Fitting an antibody to a UPF0235 protein

The target is UPF0235 protein DGT21_01215, from the Terrabacteria group: MAAIRLPLRVTPKASRDEIIGWRNERLAVKVTAPPVEGAANEAVIKLLSKTLKLRASDLSIVSGHNSRDKVIAIDGCDMGQLREKLARALES

The starting binder is an antibody Fv, with each chain numbered sequentially: VH: QVQLQQSGAELSKPGASVKMSCKASGYSSSDDEIHWIKQRPGQGLEWIGYIDHGEGETEYNQNFKDKATLTADKSSSTAYMELSSLTSEDSAVYYCARTLNRIRYWGQGTTLTVSS VL: DIQLTQSPSSLAVSAGDNVTMSCKSSQSLLSSQININLLAWYQQKPGQSPKLLIYWADNRDSGVPDRFTGSGSGTDFTLTISRVQVEDLAIYYCHQTFSGTTFGGGTKLEIK

All structures and binding effects described here are computational predictions, not measurements.

The site has a hydrophobic side and a basic side. On the first, target W22 and the helical residues M79, L86 and L90 meet a light-chain surface that includes I34, L38 and W56. On the second, target R9, R23, K30 and R68 form salt bridges with the acidic heavy-chain residues E33, D52, E55 and E57. Each step makes replacements in the incumbent, the best design so far, and is judged against it.

Step 1 combines heavy-chain G54E with light-chain S31Q/I34L. There is reason to expect that this makes binding much stronger. In CDR-L1, I34 lies against target W22 and M79, whereas L34 sits among L6, W22 and L82. Leucine is the same size but branches farther from the backbone, which may suit this hydrophobic patch. Light-chain Q31 keeps serine's contact with target W22, and heavy-chain E54 rests on target A14 where glycine only grazes K13. The credit cannot be divided, and all three replacements enter the new incumbent.

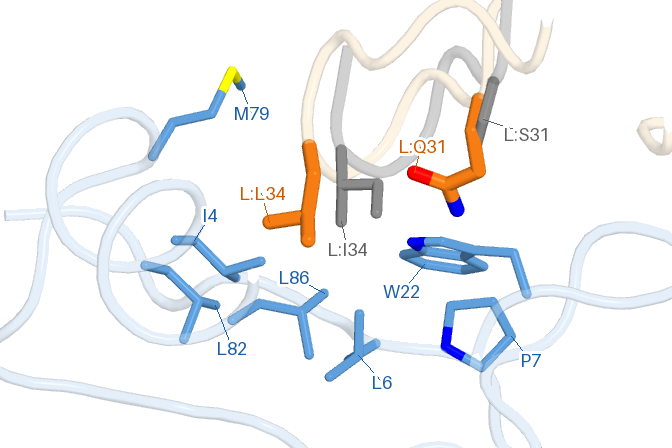
Light-chain S31Q/I34L near target L6, W22, M79 and L82, with old side chains gray, new ones orange and target residues blue. Each close-up shows one of several predicted models, with close polar atoms joined by dashes; the text follows the consensus of the predictions, so the two can differ.

Step 2 makes light-chain L34R/S99N. Predicted affinity falls sharply relative to the incumbent. The variant cannot be placed reliably on the target, so its contacts are unknown. Light-chain S99 only brushes target N24, but L34 has nonpolar neighbours, and burying a charged arginine among them would plausibly be costly.

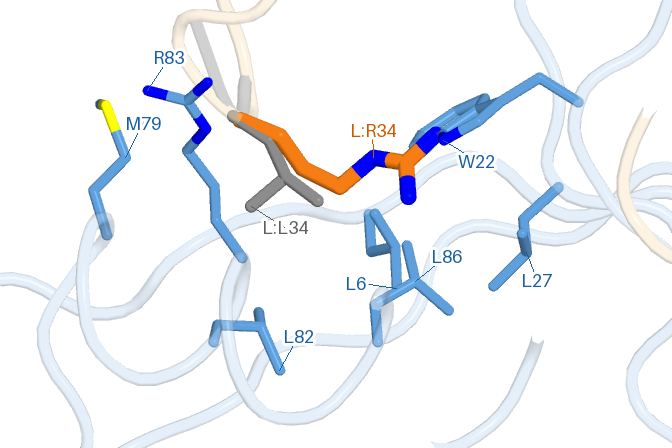
Light-chain L34R, laid onto the earlier design's pose, near target L6, W22, M79 and L82.

Step 3, light-chain N35Q, is expected to leave binding about as it is. Both amides lie against target M79, so the extra methylene appears to add little. Some heavy-chain polar contacts, including the salt bridge from E57 to target R9, disappear without evident cost. The incumbent stays.

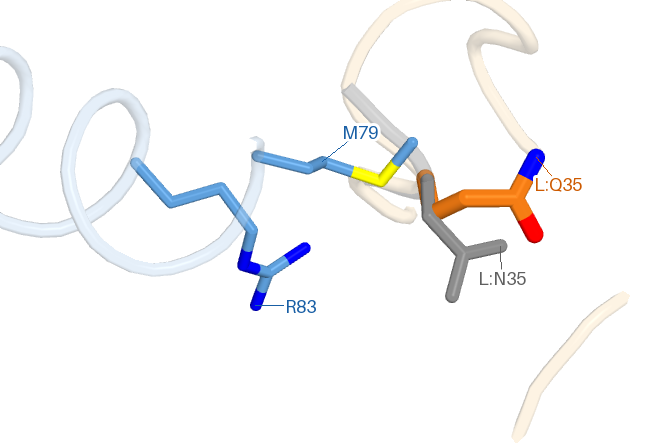
Light-chain N35Q beside target M79 and R83.

Step 4 pairs heavy-chain E57D with light-chain Q31L, which would seem to leave predicted affinity far lower. The shorter heavy-chain acid pairs with target R68 instead of R9. Light-chain L31 keeps target W22 and adds E25, but the rest of CDR-L1 loosens: Q33, L34 and I36 lose target P7, L6 and W22, respectively. Either the switched salt bridge or the disturbed loop could be responsible.

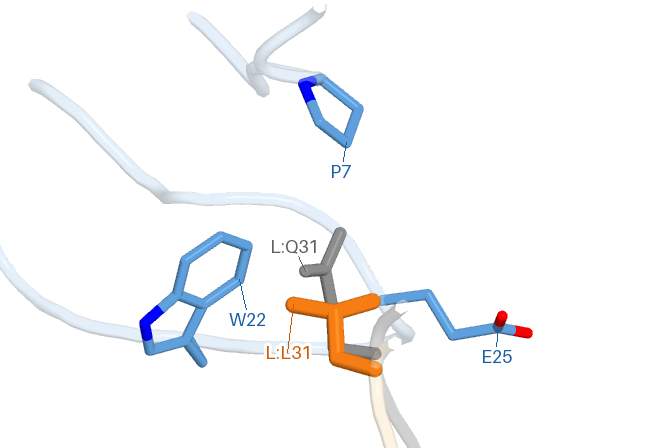
Light-chain Q31L with target P7, W22 and E25.

Step 5 joins heavy-chain L100A to light-chain L34Y/S99G. The computed verdict is that they hurt binding badly. No dependable bound structure emerges to show why. Tyrosine may be too large or polar for leucine's place between target L6, W22 and L82, while the other replacements trim side chains that touch the target only lightly.

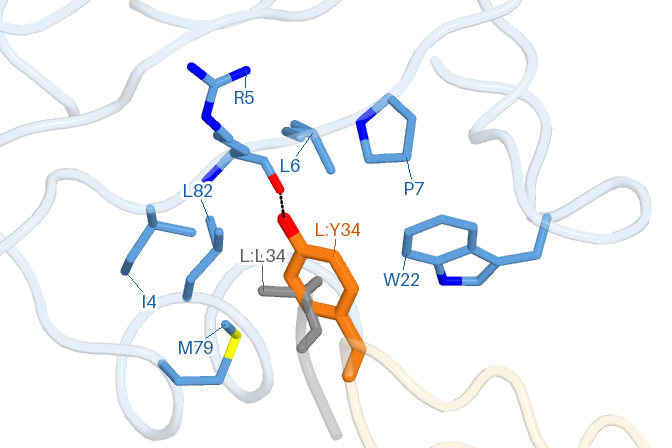
Light-chain L34Y among target L6, P7, W22, M79 and L82.

In step 6, carrying light-chain Y55I/T97P, the binder is predicted to attach less firmly. Framework Y55 has a glancing contact with target A87 that isoleucine lacks, and proline, like threonine, skims target W22, R23 and N24. Elsewhere, light-chain I36 and W56 both lose their contact with target W22. The replaced residues may therefore help position their neighbours around that ring. The incumbent keeps both originals.

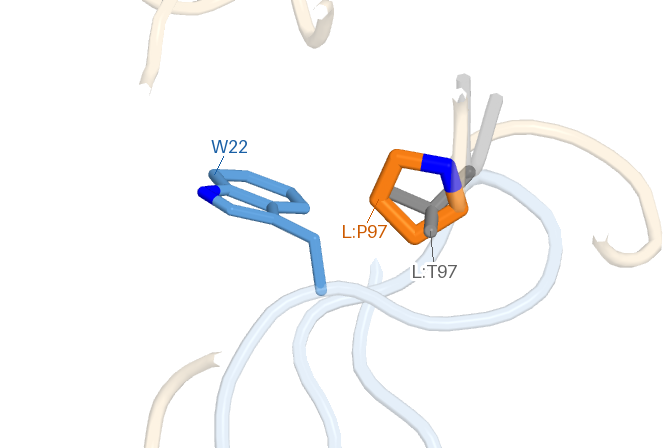
Light-chain T97P next to target W22.

Step 7 brings heavy-chain R98S and light-chain L34F, and there is reason to expect much weaker binding. Neither residue at heavy-chain 98 holds a stable contact here. Light-chain F34 keeps leucine's partners, adds target I4, M79 and L86, and hydrogen-bonds through its backbone to R83. However, light-chain Q33 leaves target P7, light-chain F98 loses its backbone hydrogen bond to target E25, and heavy-chain E59 loses its bond to target N24. The ring may make room by shifting the interface, though an indirect effect of R98S is also possible.

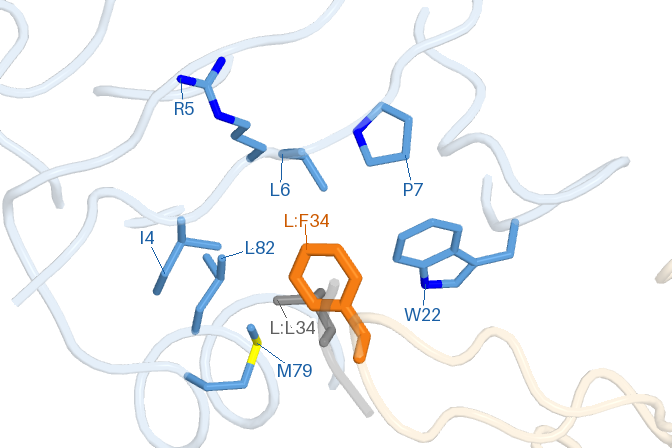
Light-chain L34F among target I4, L6, W22, M79 and L82.

After step 8, heavy-chain E59S/L100W with light-chain S99G, predicted affinity is roughly maintained. Heavy-chain S59 gives up the hydrogen bond to target N24, and W100 finds no lasting partner where leucine grazes target I20, W22 and R23. Light-chain 99 still just reaches target N24. These side chains appear to contribute little, and the replacements are not kept.

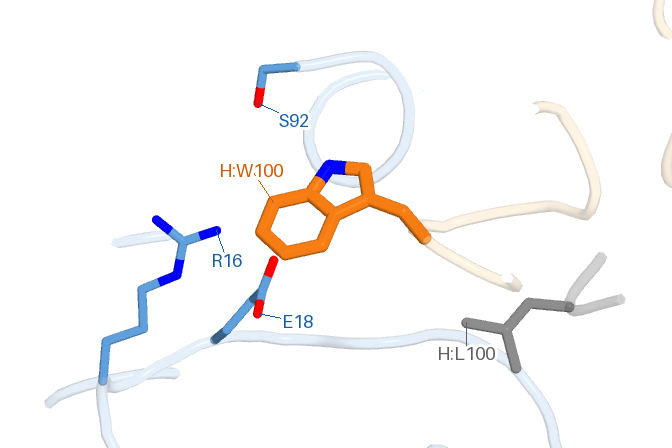
Heavy-chain L100W near target R16, E18 and S92, with the old binder laid onto the new pose.

Step 9, heavy-chain S29D, is expected to leave binding essentially unchanged. In CDR-H1, serine's faint contact with target S15 gives way to packing and a salt bridge with R16. The cost of stripping water from the charges may cancel their attraction. The incumbent retains serine.

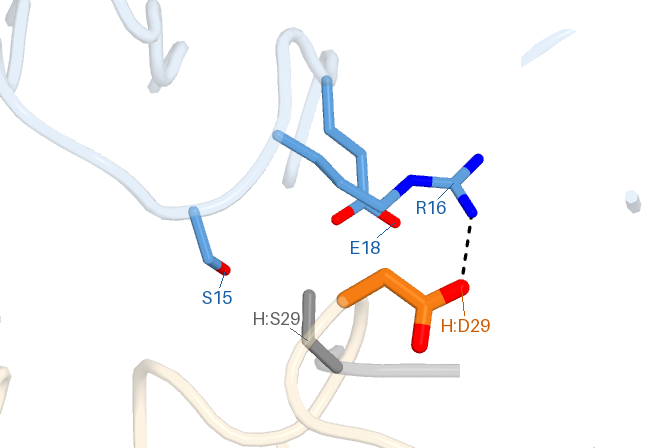
Heavy-chain S29D beside target S15, R16 and E18.

Step 10 makes light-chain Q31I/L34Y, and it would seem that modelled affinity ends up much lower. Light-chain I31 still rests on target W22. Tyrosine keeps leucine's contacts, adds target P7 and M79, and hydrogen-bonds to the backbone of R5. Yet the same contacts from other binder residues to target P7, N24 and E25 vanish as in step 7, suggesting that a ring at light-chain 34 disturbs the wider fit.

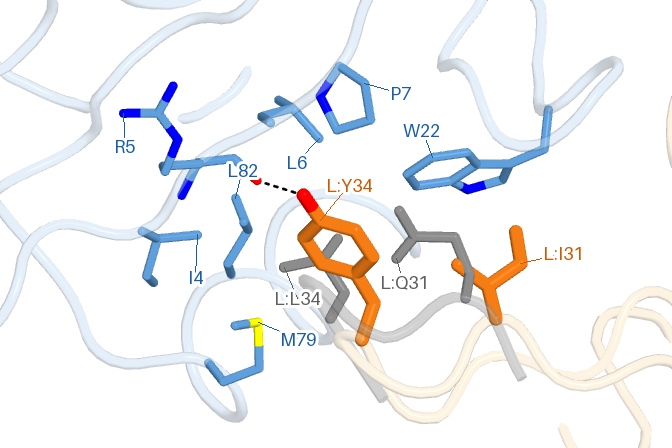
Light-chain Q31I/L34Y with target R5, L6, P7, W22 and M79.

Step 11 combines heavy-chain R102K with light-chain L34F. The prediction is that the pair hurts binding severely. Lysine preserves arginine's hydrogen bond to the backbone of target L90 but no longer lies against L90 and E91. Phenylalanine again spreads onto target M79 and L86, and the same losses at P7, N24 and E25 follow. That repetition points toward the ring, without clearing the lysine.

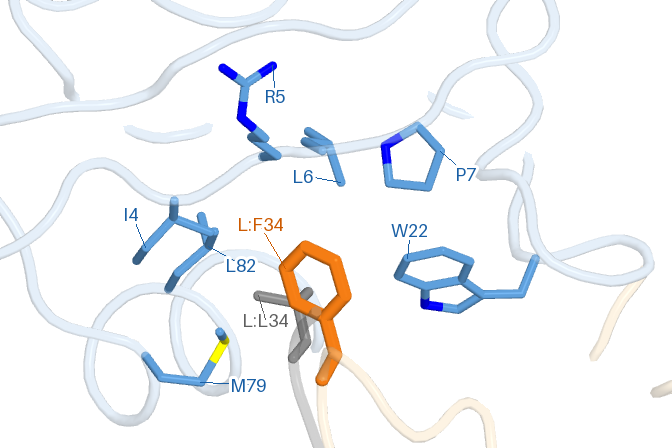
Light-chain L34F near target L6, P7, W22, M79 and L82.

In step 12, carrying heavy-chain E59Q, the binder is predicted to attach with about equal firmness. Glutamate's hydrogen bond to target N24 dwindles to a slight touch with the neutral amide. As in step 8, this bond looks dispensable, so its loss probably does not explain the results with rings at light-chain 34. The incumbent stands.

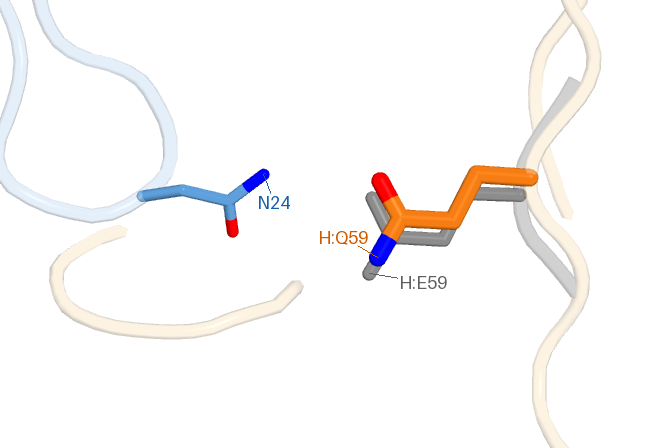
Heavy-chain E59Q beside target N24.

Step 13 makes heavy-chain S28T/R102Y, and there is reason to expect binding that is neither stronger nor weaker. Threonine settles against target R16, which serine hardly reaches, while tyrosine gives up arginine's hydrogen bond and only brushes target L90. The pair is not kept. Unless the two effects cancel, heavy-chain 102 is tolerant, which casts more suspicion on light-chain L34F in step 11.

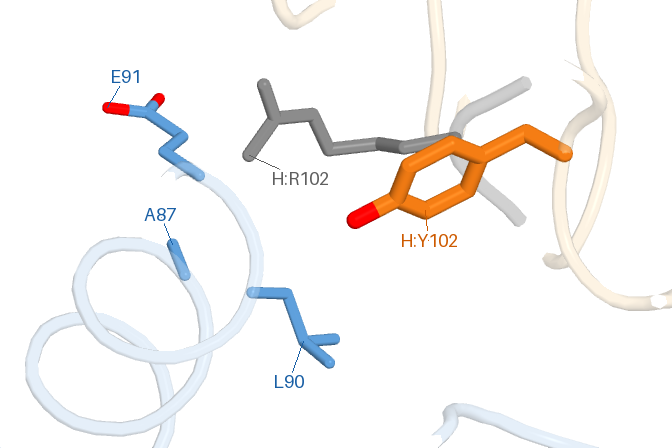
Heavy-chain R102Y with target A87, L90 and E91.

Following step 14, light-chain S99N alone, computed affinity stays near the incumbent's. Asparagine, like serine, makes only marginal contact with target N24, and serine remains. Since this replacement is neutral by itself, light-chain L34R is the likely cause of the large loss in step 2.

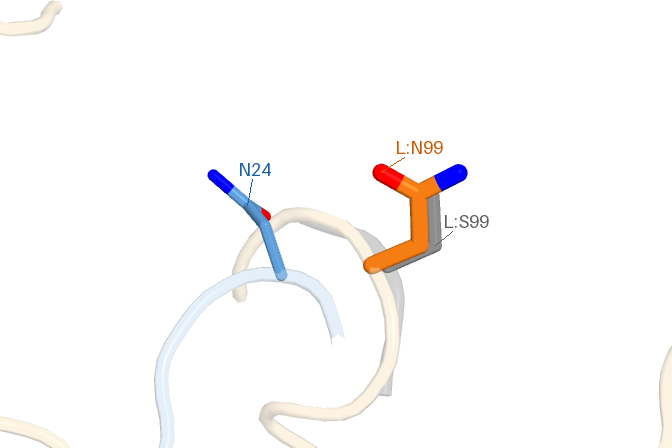
Light-chain S99N next to target N24.

Step 15, heavy-chain S28N/N101D, is expected to improve binding. Heavy-chain N28 turns a faint contact with target R16 into close packing and adds a hydrogen bond to S15. In CDR-H3, D101 keeps asparagine's contact with target W22, adds G21, and hydrogen-bonds to the W22 backbone, a role suited to a strong acceptor like carboxylate. Heavy-chain D31 also engages target S15, although heavy-chain D32 and R102 lose their bonds to target K30 and L90. Either replacement could account for the gain, and both enter the incumbent.

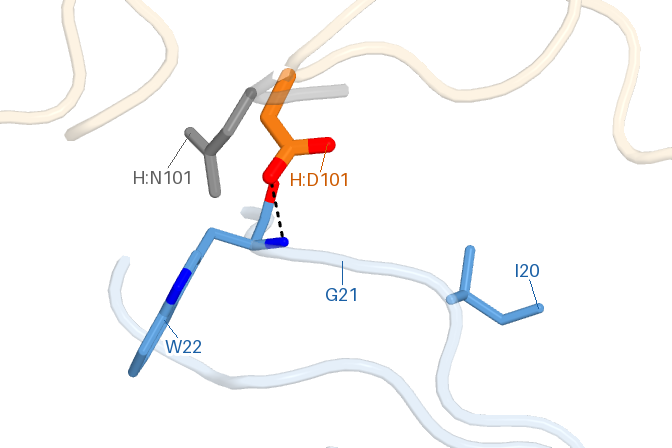
Heavy-chain N101D beside target I20, G21 and W22.

Step 16, heavy-chain R98Y, would seem to leave predicted affinity higher. In the incumbent, this arginine forms a salt bridge with target E18, whereas tyrosine hydrogen-bonds to target R16. Heavy-chain E33 gains a salt bridge with that same R16 and contact with target I20, while heavy-chain E54 takes over from D31 at target S15. Removing a positive charge may let the target's arginine approach the binder's acids. The replacement is kept.

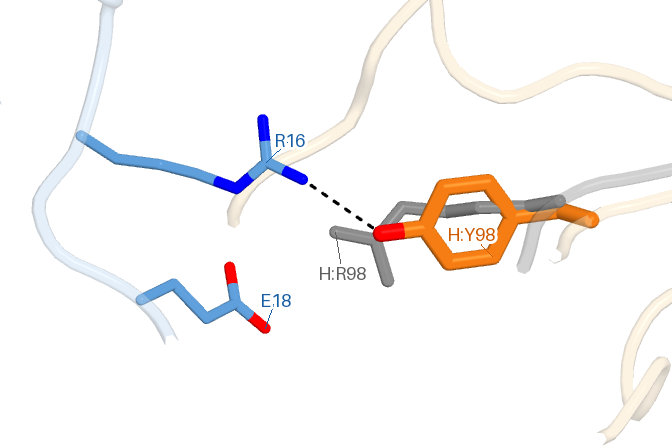
Heavy-chain R98Y with target R16 and E18.

The best design overall carries heavy-chain S28N/G54E/R98Y/N101D and light-chain S31Q/I34L. It has a confidently modelled interface and is predicted to bind far better than the start.

Its sequence is: VH: QVQLQQSGAELSKPGASVKMSCKASGYNSSDDEIHWIKQRPGQGLEWIGYIDHEEGETEYNQNFKDKATLTADKSSSTAYMELSSLTSEDSAVYYCAYTLDRIRYWGQGTTLTVSS VL: DIQLTQSPSSLAVSAGDNVTMSCKSSQSLLQSQLNINLLAWYQQKPGQSPKLLIYWADNRDSGVPDRFTGSGSGTDFTLTISRVQVEDLAIYYCHQTFSGTTFGGGTKLEIK

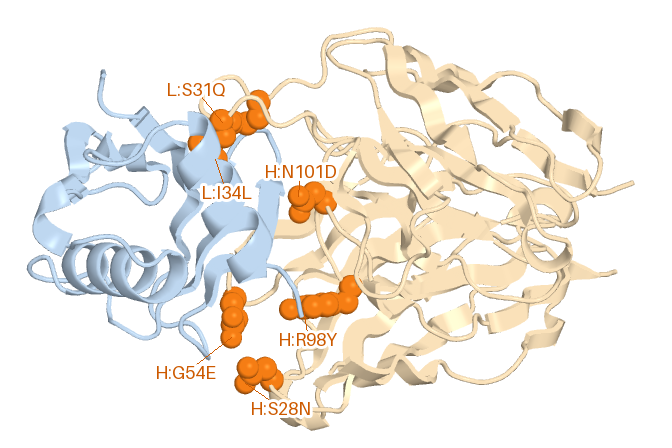
The final complex, with the target pale blue, the binder pale orange and side chains that differ from the start as orange spheres.

On the hydrophobic side, the predictions favor close packing around target W22 by light-chain Q31, L34, I36, L38 and W56, with W56 also covering the target helix from R83 to L90. Light-chain 34 appears to want a medium-sized aliphatic side chain. Every variant with arginine, phenylalanine or tyrosine there fares much worse, although each also carries other replacements. Light-chain Y55I/T97P is best avoided too, as is heavy-chain E57D combined with light-chain Q31L.

On the basic side, the predictions favor an acidic heavy-chain surface, with E33, D52, E54, E55 and E57 facing target R9, R16, R23, K30 and R68. They prefer a neutral, hydrogen-bonding tyrosine to arginine at heavy-chain 98. They also favor heavy-chain N28 and D101 as a pair, with the aspartate reaching the backbone of target W22. Heavy-chain 29 and 59 and light-chain 35 and 99 tolerate modest changes but show no predicted gain from them, even where a new salt bridge forms.